# Side-chain substitutions in a minibinder against the YcgL domain protein AN394_02544

The starting design is an 86-residue helical minibinder that rests its first and third helices, plus one loop, against AN394_02544, a YcgL domain-containing protein from Gammaproteobacteria. Every structure and binding outcome here is a computational prediction, not a measurement.

Target sequence: MLTAVYKSIKKADTYLFVEKRDDFSRVPEPLLETFGQPKYVMMINLASREKLGVADLDAVKQALIDQGFYLQLPPPEENLLTQFKKDKGVESD

Starting binder: MAELRRRIRRMRAILNTMYQFAYLFKAQGPLAELGEARKHMSPEELARYARQAYRRYRRILRYIERQEKELARLEAELARLEAAAQ

This is the structural model for those sequences.
Amino acid sequence: MLTAVYKSIKKADTYLFVEKRDDFSRVPEPLLETFGQPKYVMMINLASREKLGVADLDAVKQALIDQGFYLQLPPPEENLLTQFKKDKGVESD
Amino acid sequence: MAELRRRIRRMRAILNTMYQFAYLFKAQGPLAELGEARKHMSPEELARYARQAYRRYRRILRYIERQEKELARLEAELARLEAAAQ
């Protein structure tokens, strides 16, 4: 399963995965408008990989099957880290 | 029926993505996406950008609302078809 990966120039640590290079037809227009100009990063073969850094490989595969794209966002991990810091009494923010 | 189930699954996947995207905007605000570019913008330019970012966010919310209504319609249709197949 070959997949094209793009980075958002505007939004930090935000990536868009699509099934075909330069084919964003399956991505909702309001999402593309906010994502901004996609910056091509690489082609990857999801079938030959066991992990994708912080992204859940199975979630990426399923999203591509179901909707034809996958949007990688950072904030769920941020919330967990902030909660962990508060539990330890470390200054937050 | 298989096609209807696939359509429902696709809409649910898209909605989940759009919810997360909208949630991120709400948590970070309209200027977070500028990164380093913020350093070189006047207060007036920043205010203008924020207004445009909020307009895009409202478009996302309206898109979500429309898709939620369509999904409910499709789920009701699936339920009717499943009952008829009994």

Binder helix 1 supplies most of the contacts. Its Ala13, Ile14 and Thr17 gather around target Gln67, with hydrogen bonds from the latter two. Binder Met18 lies against target Pro28 and Leu31, and binder Phe21 sits among target Lys11, Thr34, Leu71 and Leu73. From helix 3, Ile60 and Tyr63 cover target Pro30, and the tyrosine also reaches Pro28.

Both chains have a Glu33. The binder's, in the loop, forms a salt bridge with target Lys11, while the target's pairs with binder Arg59. Each step below modifies the best design so far, which I call the current lead.

## Step 1: L34M

Carrying L34M, the binder is predicted to attach about as firmly as the starting design. Neither leucine nor methionine at this loop position keeps a steady contact with the target, so the exchange has little to act on. The starting design remains the current lead.

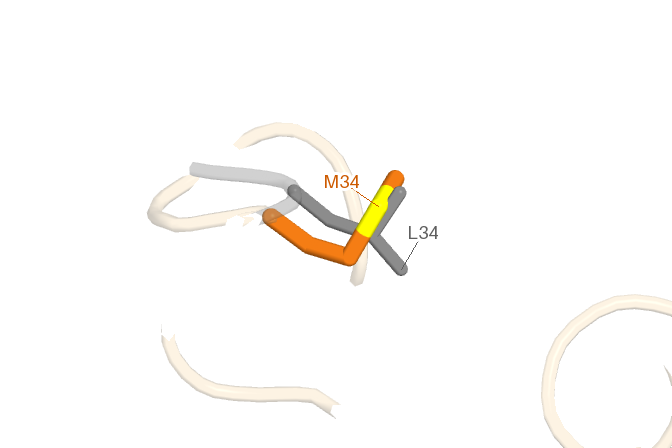
L34M, with the old side chain gray and the new one orange; target residues, blue in these close-ups, are too distant to appear. Only one of the repeated predictions is pictured each time, with dashes for its possible hydrogen bonds; the text counts only contacts that most of the models share.

## Step 2: R9Y

The R9Y variant is expected to lose a great deal of affinity. Arg9 on helix 1 only grazes target Asp66, whereas tyrosine lies against it, and binder Gln20, Phe21 and Ala22 pick up contacts too. However, binder Ala13 leaves target Gln67, Thr17 loses its hydrogen bond to that residue, and binder Glu33 no longer packs against target Lys11. The new packing probably fails to repay those losses, and Arg9 stays.

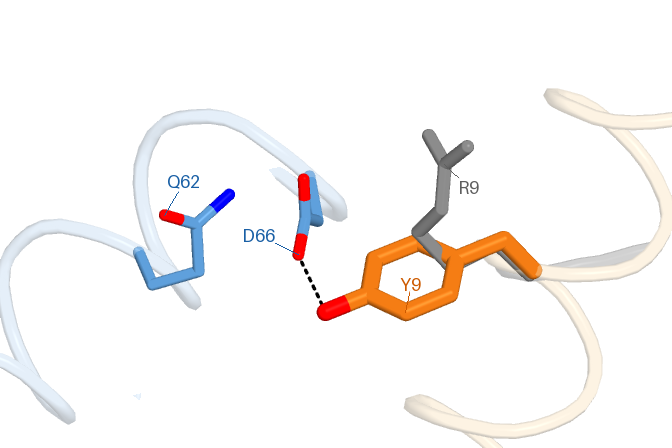
R9Y beside target Gln62 and Asp66, with the old binder overlaid on the new pose.

## Step 3: E33D

What E33D does, basically, is boost predicted binding. Like the glutamate before it, this loop aspartate touches target Lys10 and Lys11 and forms a salt bridge with Lys11. Elsewhere, binder Tyr23 gains a contact with target Leu80. Aspartate is one methylene shorter and may hold the same charge pair with less loss of flexibility, though the local contacts do not reveal the cause. E33D is carried forward.

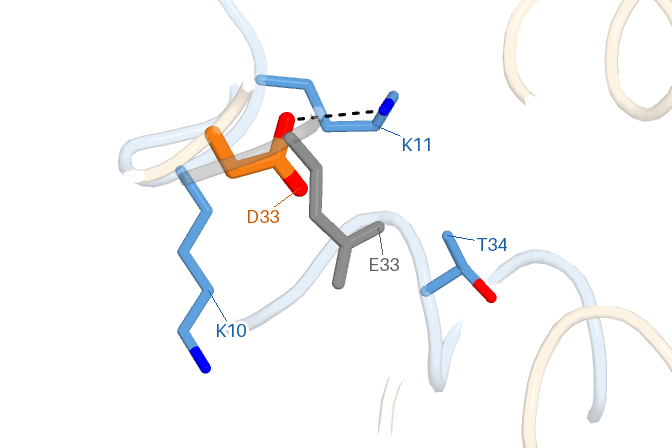
E33D with target Lys10, Lys11 and Thr34.

## Step 4: M18I

With M18I, the modelled association deteriorates sharply. Met18 on helix 1 rests against target Pro28 and Leu31, but the isoleucine variant cannot be placed reliably on the target. Both side chains are hydrophobic, so shape is the likely issue: methionine is long and flexible, while isoleucine branches near the backbone and has less reach. Met18 is retained.

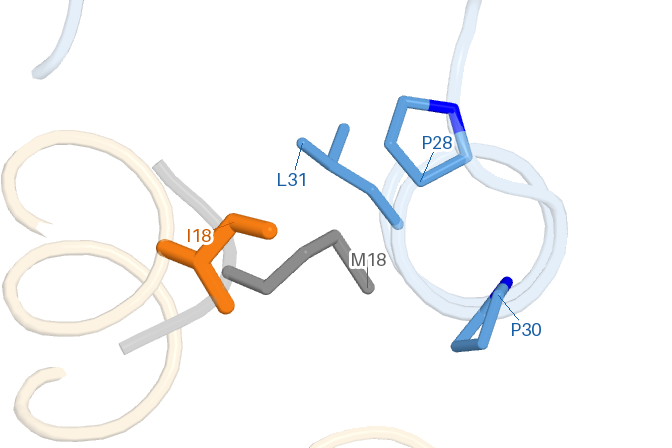
M18I with target Pro28, Pro30 and Leu31.

## Step 5: K26Y

Consider K26Y. Relative to the current lead, the computed affinity is lowered. Lys26 on helix 1 leans on target Phe84, whereas tyrosine finds no lasting partner. An aromatic ring might look a natural match for phenylalanine, but the flexible lysine may simply reach it more easily. The substitution is dropped.

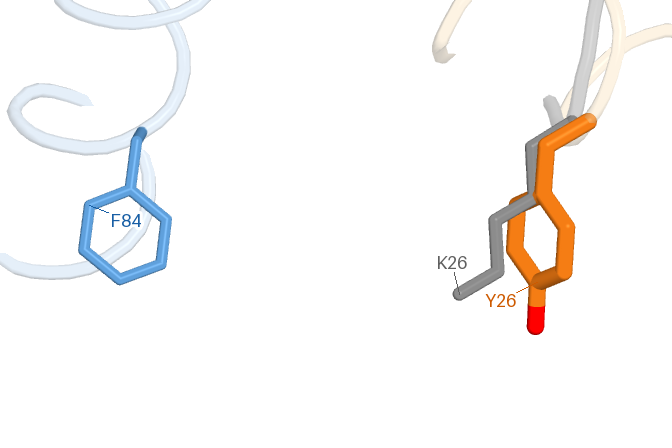
K26Y with target Phe84.

## Step 6: A13Q/Y63L

Carrying A13Q/Y63L, the binder is predicted to attach far less firmly. In the current lead, Ala13 on helix 1 touches target Gln67, and Tyr63 on helix 3 spans target Pro28 and Pro30. The variant has no dependable bound arrangement. Glutamine could crowd one site or leucine underfill the other, and this step cannot separate the two. Neither is kept.

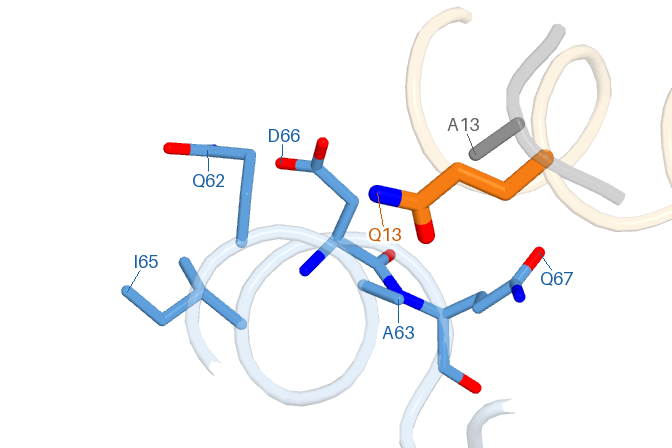
A13Q overlaid on the earlier design's pose, with target Gln62, Ala63, Ile65, Asp66 and Gln67.

## Step 7: M11V/A13S

The M11V/A13S variant is expected to gain affinity. Both positions are on helix 1. Residue 11 has no regular target contact before or after, while Ser13 keeps alanine's packing against target Gln67 and adds a hydrogen bond to it. Binder Tyr23 meanwhile loses touch with target Leu80 and Leu81. The added hydroxyl is a plausible source of the gain, but the substitutions came together, so neither can take the credit. Both join E33D in the current lead.

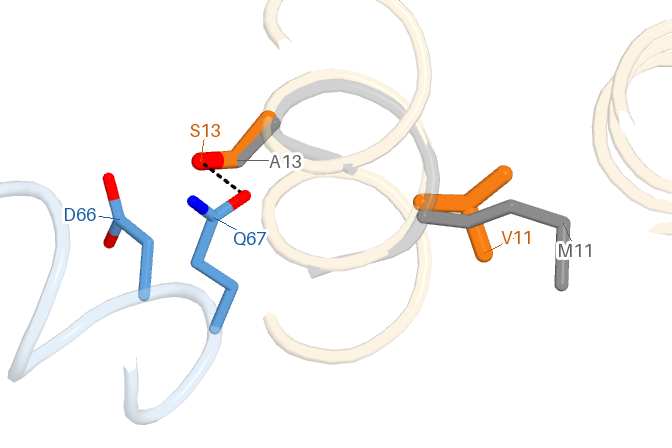
M11V/A13S with target Asp66 and Gln67.

## Step 8: Q20R

What Q20R does is leave predicted binding about where it was. Gln20 on helix 1 just brushes target Leu73. Arginine packs against that leucine and hydrogen-bonds to the backbone of target Leu71. The cost of ordering and desolvating a long, charged side chain may cancel the benefit, and the current lead keeps Gln20.

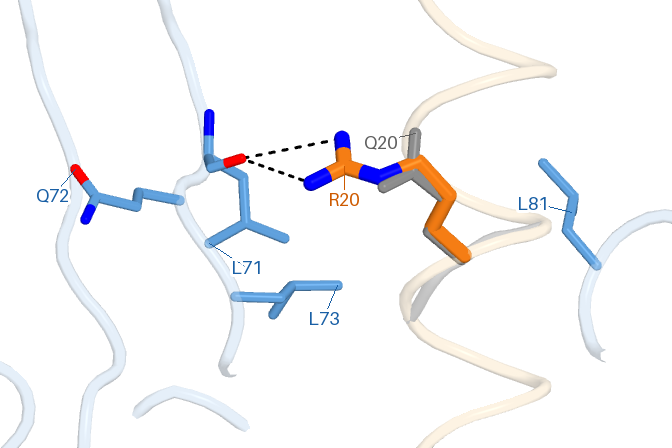
Q20R with target Leu71, Gln72, Leu73 and Leu81, the old binder overlaid on the new pose.

## Step 9: T17E

With T17E, the computed association weakens greatly. Thr17 on helix 1 hydrogen-bonds to target Gln67 and sits against target Phe69 and Leu71, a mixed site that suits its hydroxyl and methyl groups. Glutamate yields no trustworthy complex, probably because it brings extra length and a charge up against hydrophobic residues. Thr17 stays.

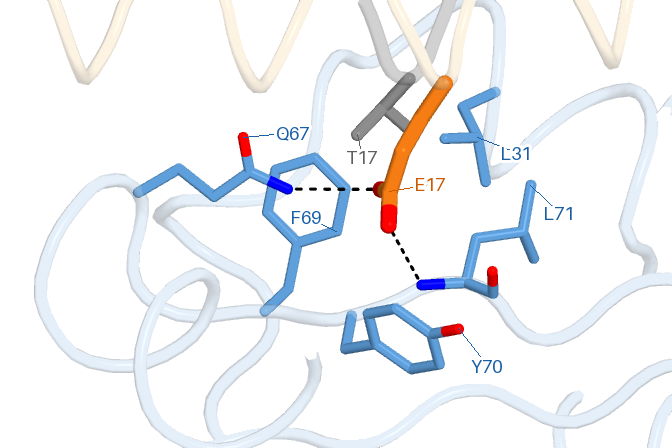
T17E with target Leu31, Gln67, Phe69, Tyr70 and Leu71.

## Step 10: R10G/D33N

Consider R10G/D33N. Against the current lead, predicted affinity is lowered. Arg10 on helix 1 lies against target Asp66, close to the like charge of target Arg26. Glycine removes that repulsion but hardly reaches Asp66, and it tends to destabilize helices. In the binder loop, Asn33 still touches target Lys10 and Lys11 but has no charge for the salt bridge. Either substitution could be responsible, and both are discarded.

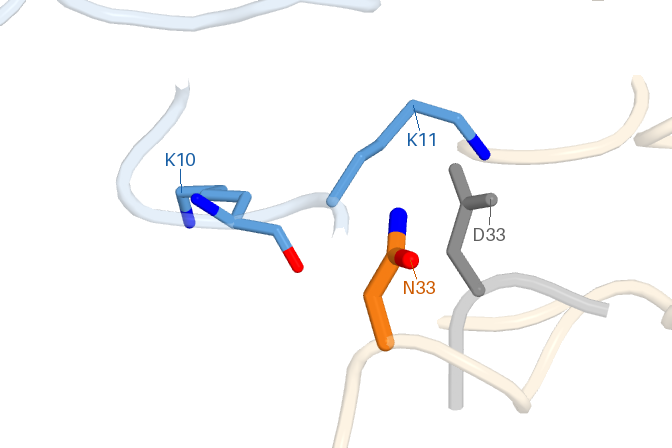
D33N with target Lys10 and Lys11.

## Step 11: I14A/Y63L

Carrying I14A/Y63L, the binder is expected to hold the target much less firmly. Ile14 on helix 1 has both packing and a backbone hydrogen bond with target Gln67, while binder Tyr63 covers target Pro28 and Pro30. The variant's position on the target is uncertain. Trimming side chains on both helices plausibly removes too much contact surface, though the pair does not show each one's share. The current lead stands.

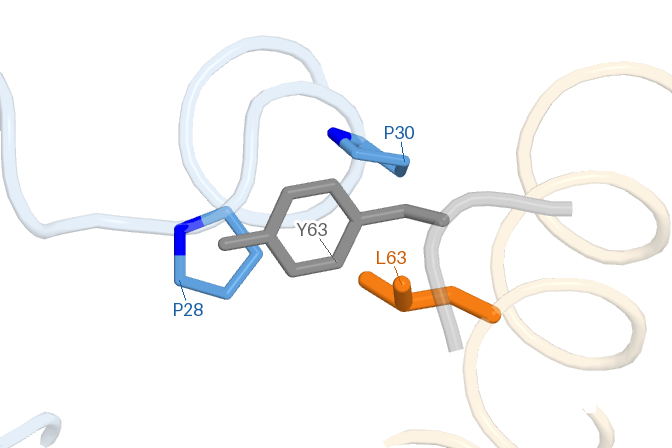
Y63L with target Pro28 and Pro30.

## Step 12: K69R

The K69R variant is predicted to keep roughly the affinity of the current lead. This helix 3 position makes no persistent target contact with either side chain, and its positive charge is preserved, which fits a neutral result. Lys69 is left in place.

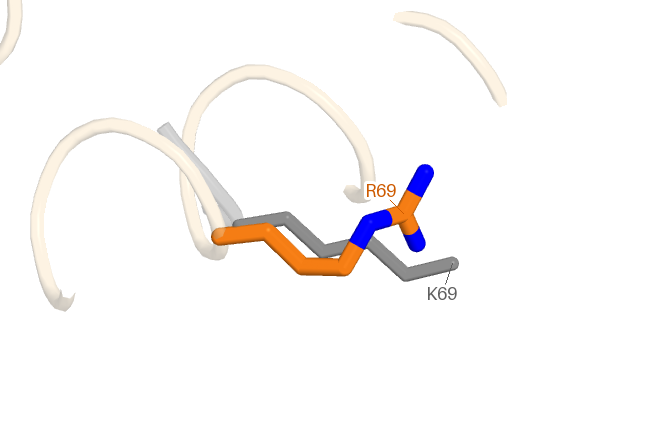
K69R, with no target residue near enough to be drawn.

## Step 13: Y63L

What Y63L does on its own is greatly reduce modelled binding. Leucine still touches target Pro30 but misses Pro28. Binder Arg59 and Ile60 gain contacts along target Glu29 to Leu31, including a salt bridge. On helix 1, however, Met18 loses target Pro28 and Leu31, and Phe21 loses target Lys11.

Aromatic rings stack well on prolines, and this tyrosine may help seat both helices. Its removal could be enough to explain steps 6 and 11, leaving the individual effects of A13Q and I14A unknown. Tyr63 is retained.

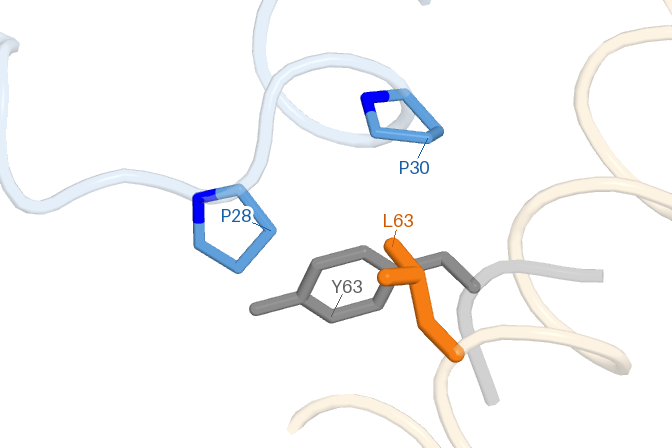
The single substitution Y63L beside target Pro28 and Pro30.

## Step 14: D33L

With D33L, the predicted association deteriorates. The loop leucine still touches target Lys11 and forms a backbone-to-backbone hydrogen bond with target Ala12, but the salt bridge and the Lys10 contact disappear. Binder Tyr49 and Arg56 gain contacts, while binder Phe21 loses target Lys11 and Leu71. Taken with the glutamate and asparagine variants, this suggests that the lysine pair prefers an acidic partner. Asp33 stays.

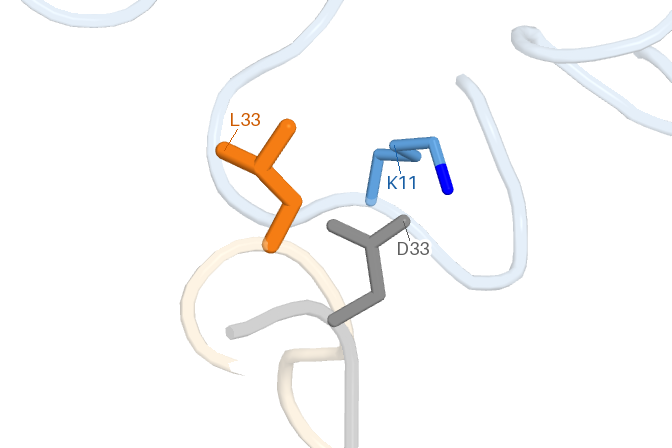
D33L with target Lys11, the old binder overlaid on the new pose.

## Step 15: F25V

Consider F25V. Relative to the current lead, the computed affinity is raised. Phe25 on helix 1 has no stable target contact, and valine only skims target Lys11 and Thr34. Nearby, binder Gln28 gains a hydrogen bond to Lys11. The benefit may be indirect, with the smaller side chain letting its neighbours settle against the target. F25V enters the current lead.

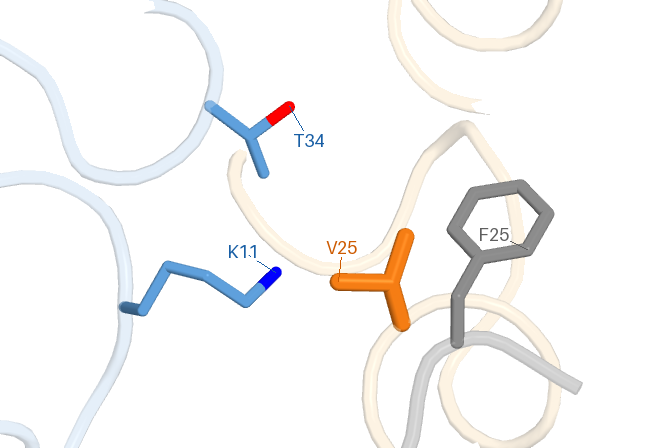
F25V with target Lys11 and Thr34.

## Step 16: R56L/I60W

Carrying R56L/I60W, the binder is predicted to attach far less firmly. On helix 3, Arg56 touches target Glu33 near the like charge of target Lys10, and Ile60 rests on target Pro30. Their replacements reach more of the target: Leu56 meets Pro30, Glu33 and Thr34, while Trp60 meets Pro30, Leu31 and Thr34 and hydrogen-bonds to Thr34 and the Pro30 backbone. These contacts do not explain the loss. Tryptophan's bulk or the missing charge near target Glu33 might, and neither substitution is kept.

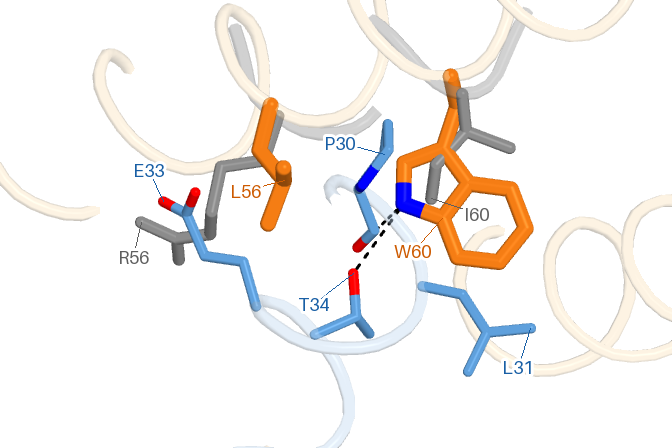
R56L/I60W with target Pro30, Leu31, Glu33 and Thr34, the old binder overlaid on the new pose.

## Step 17: R10K

The R10K variant is expected to have about the same affinity as the current lead. Lysine at this helix 1 position gives up the packing against target Asp66 and remains a positive charge near target Arg26. That packing therefore appears to matter little. Arg10 stays.

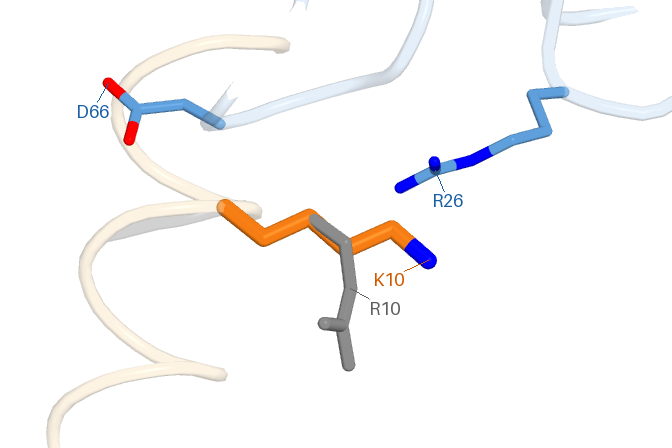
R10K with target Arg26 and Asp66, the old binder overlaid on the new pose.

## The final design: M11V/A13S/F25V/E33D

The best design in the series comes from step 15, and it is predicted to bind far better than the starting design, with a confidently modelled interface.

Final binder: MAELRRRIRRVRSILNTMYQFAYLVKAQGPLADLGEARKHMSPEELARYARQAYRRYRRILRYIERQEKELARLEAELARLEAAAQ

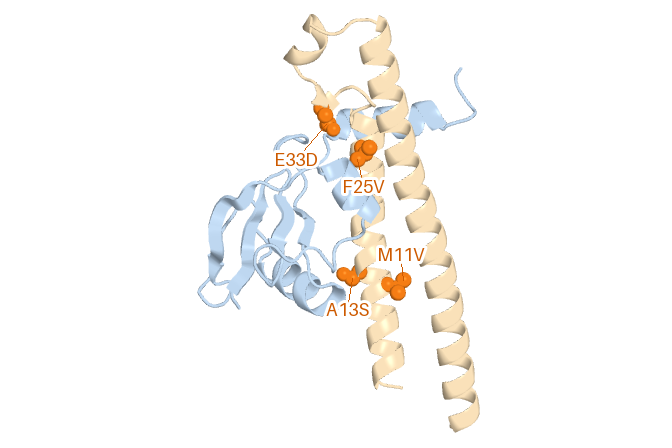
The whole final complex, with the target pale blue, the binder pale orange and the side chains that differ from the start shown as orange spheres.

## What this target wants from a binder

The predictions favor a helix that offers small hydrogen-bonding side chains to target Gln67, here Ser13 and Thr17, with Ile14 packed alongside. Next to these they favor hydrophobic groups of suitable shape: a flexible Met18 on target Pro28 and Leu31, and an aromatic Tyr63 across target Pro28 and Pro30. Binder Phe21, never varied, bridges target Lys11, Leu31, Thr34, Leu71 and Leu73. Binder Tyr23 and Leu24 extend the packing toward target Pro74, Leu81 and Phe84.

Around target Lys10 and Lys11, the predictions favor an acid at binder position 33, aspartate over glutamate, and valine over phenylalanine at 25, with binder Gln28 hydrogen-bonding to Lys11. On helix 3, Arg59 supplies the counter-charge to target Glu33.

In the binder, the predictions disfavor glutamate at 17, isoleucine at 18, leucine at 33 or 63, tyrosine at 9 or 26, and the R56L/I60W pair. Several variants add contacts without improving predicted binding, so check what a substitution does to the existing interface as well as what it newly touches.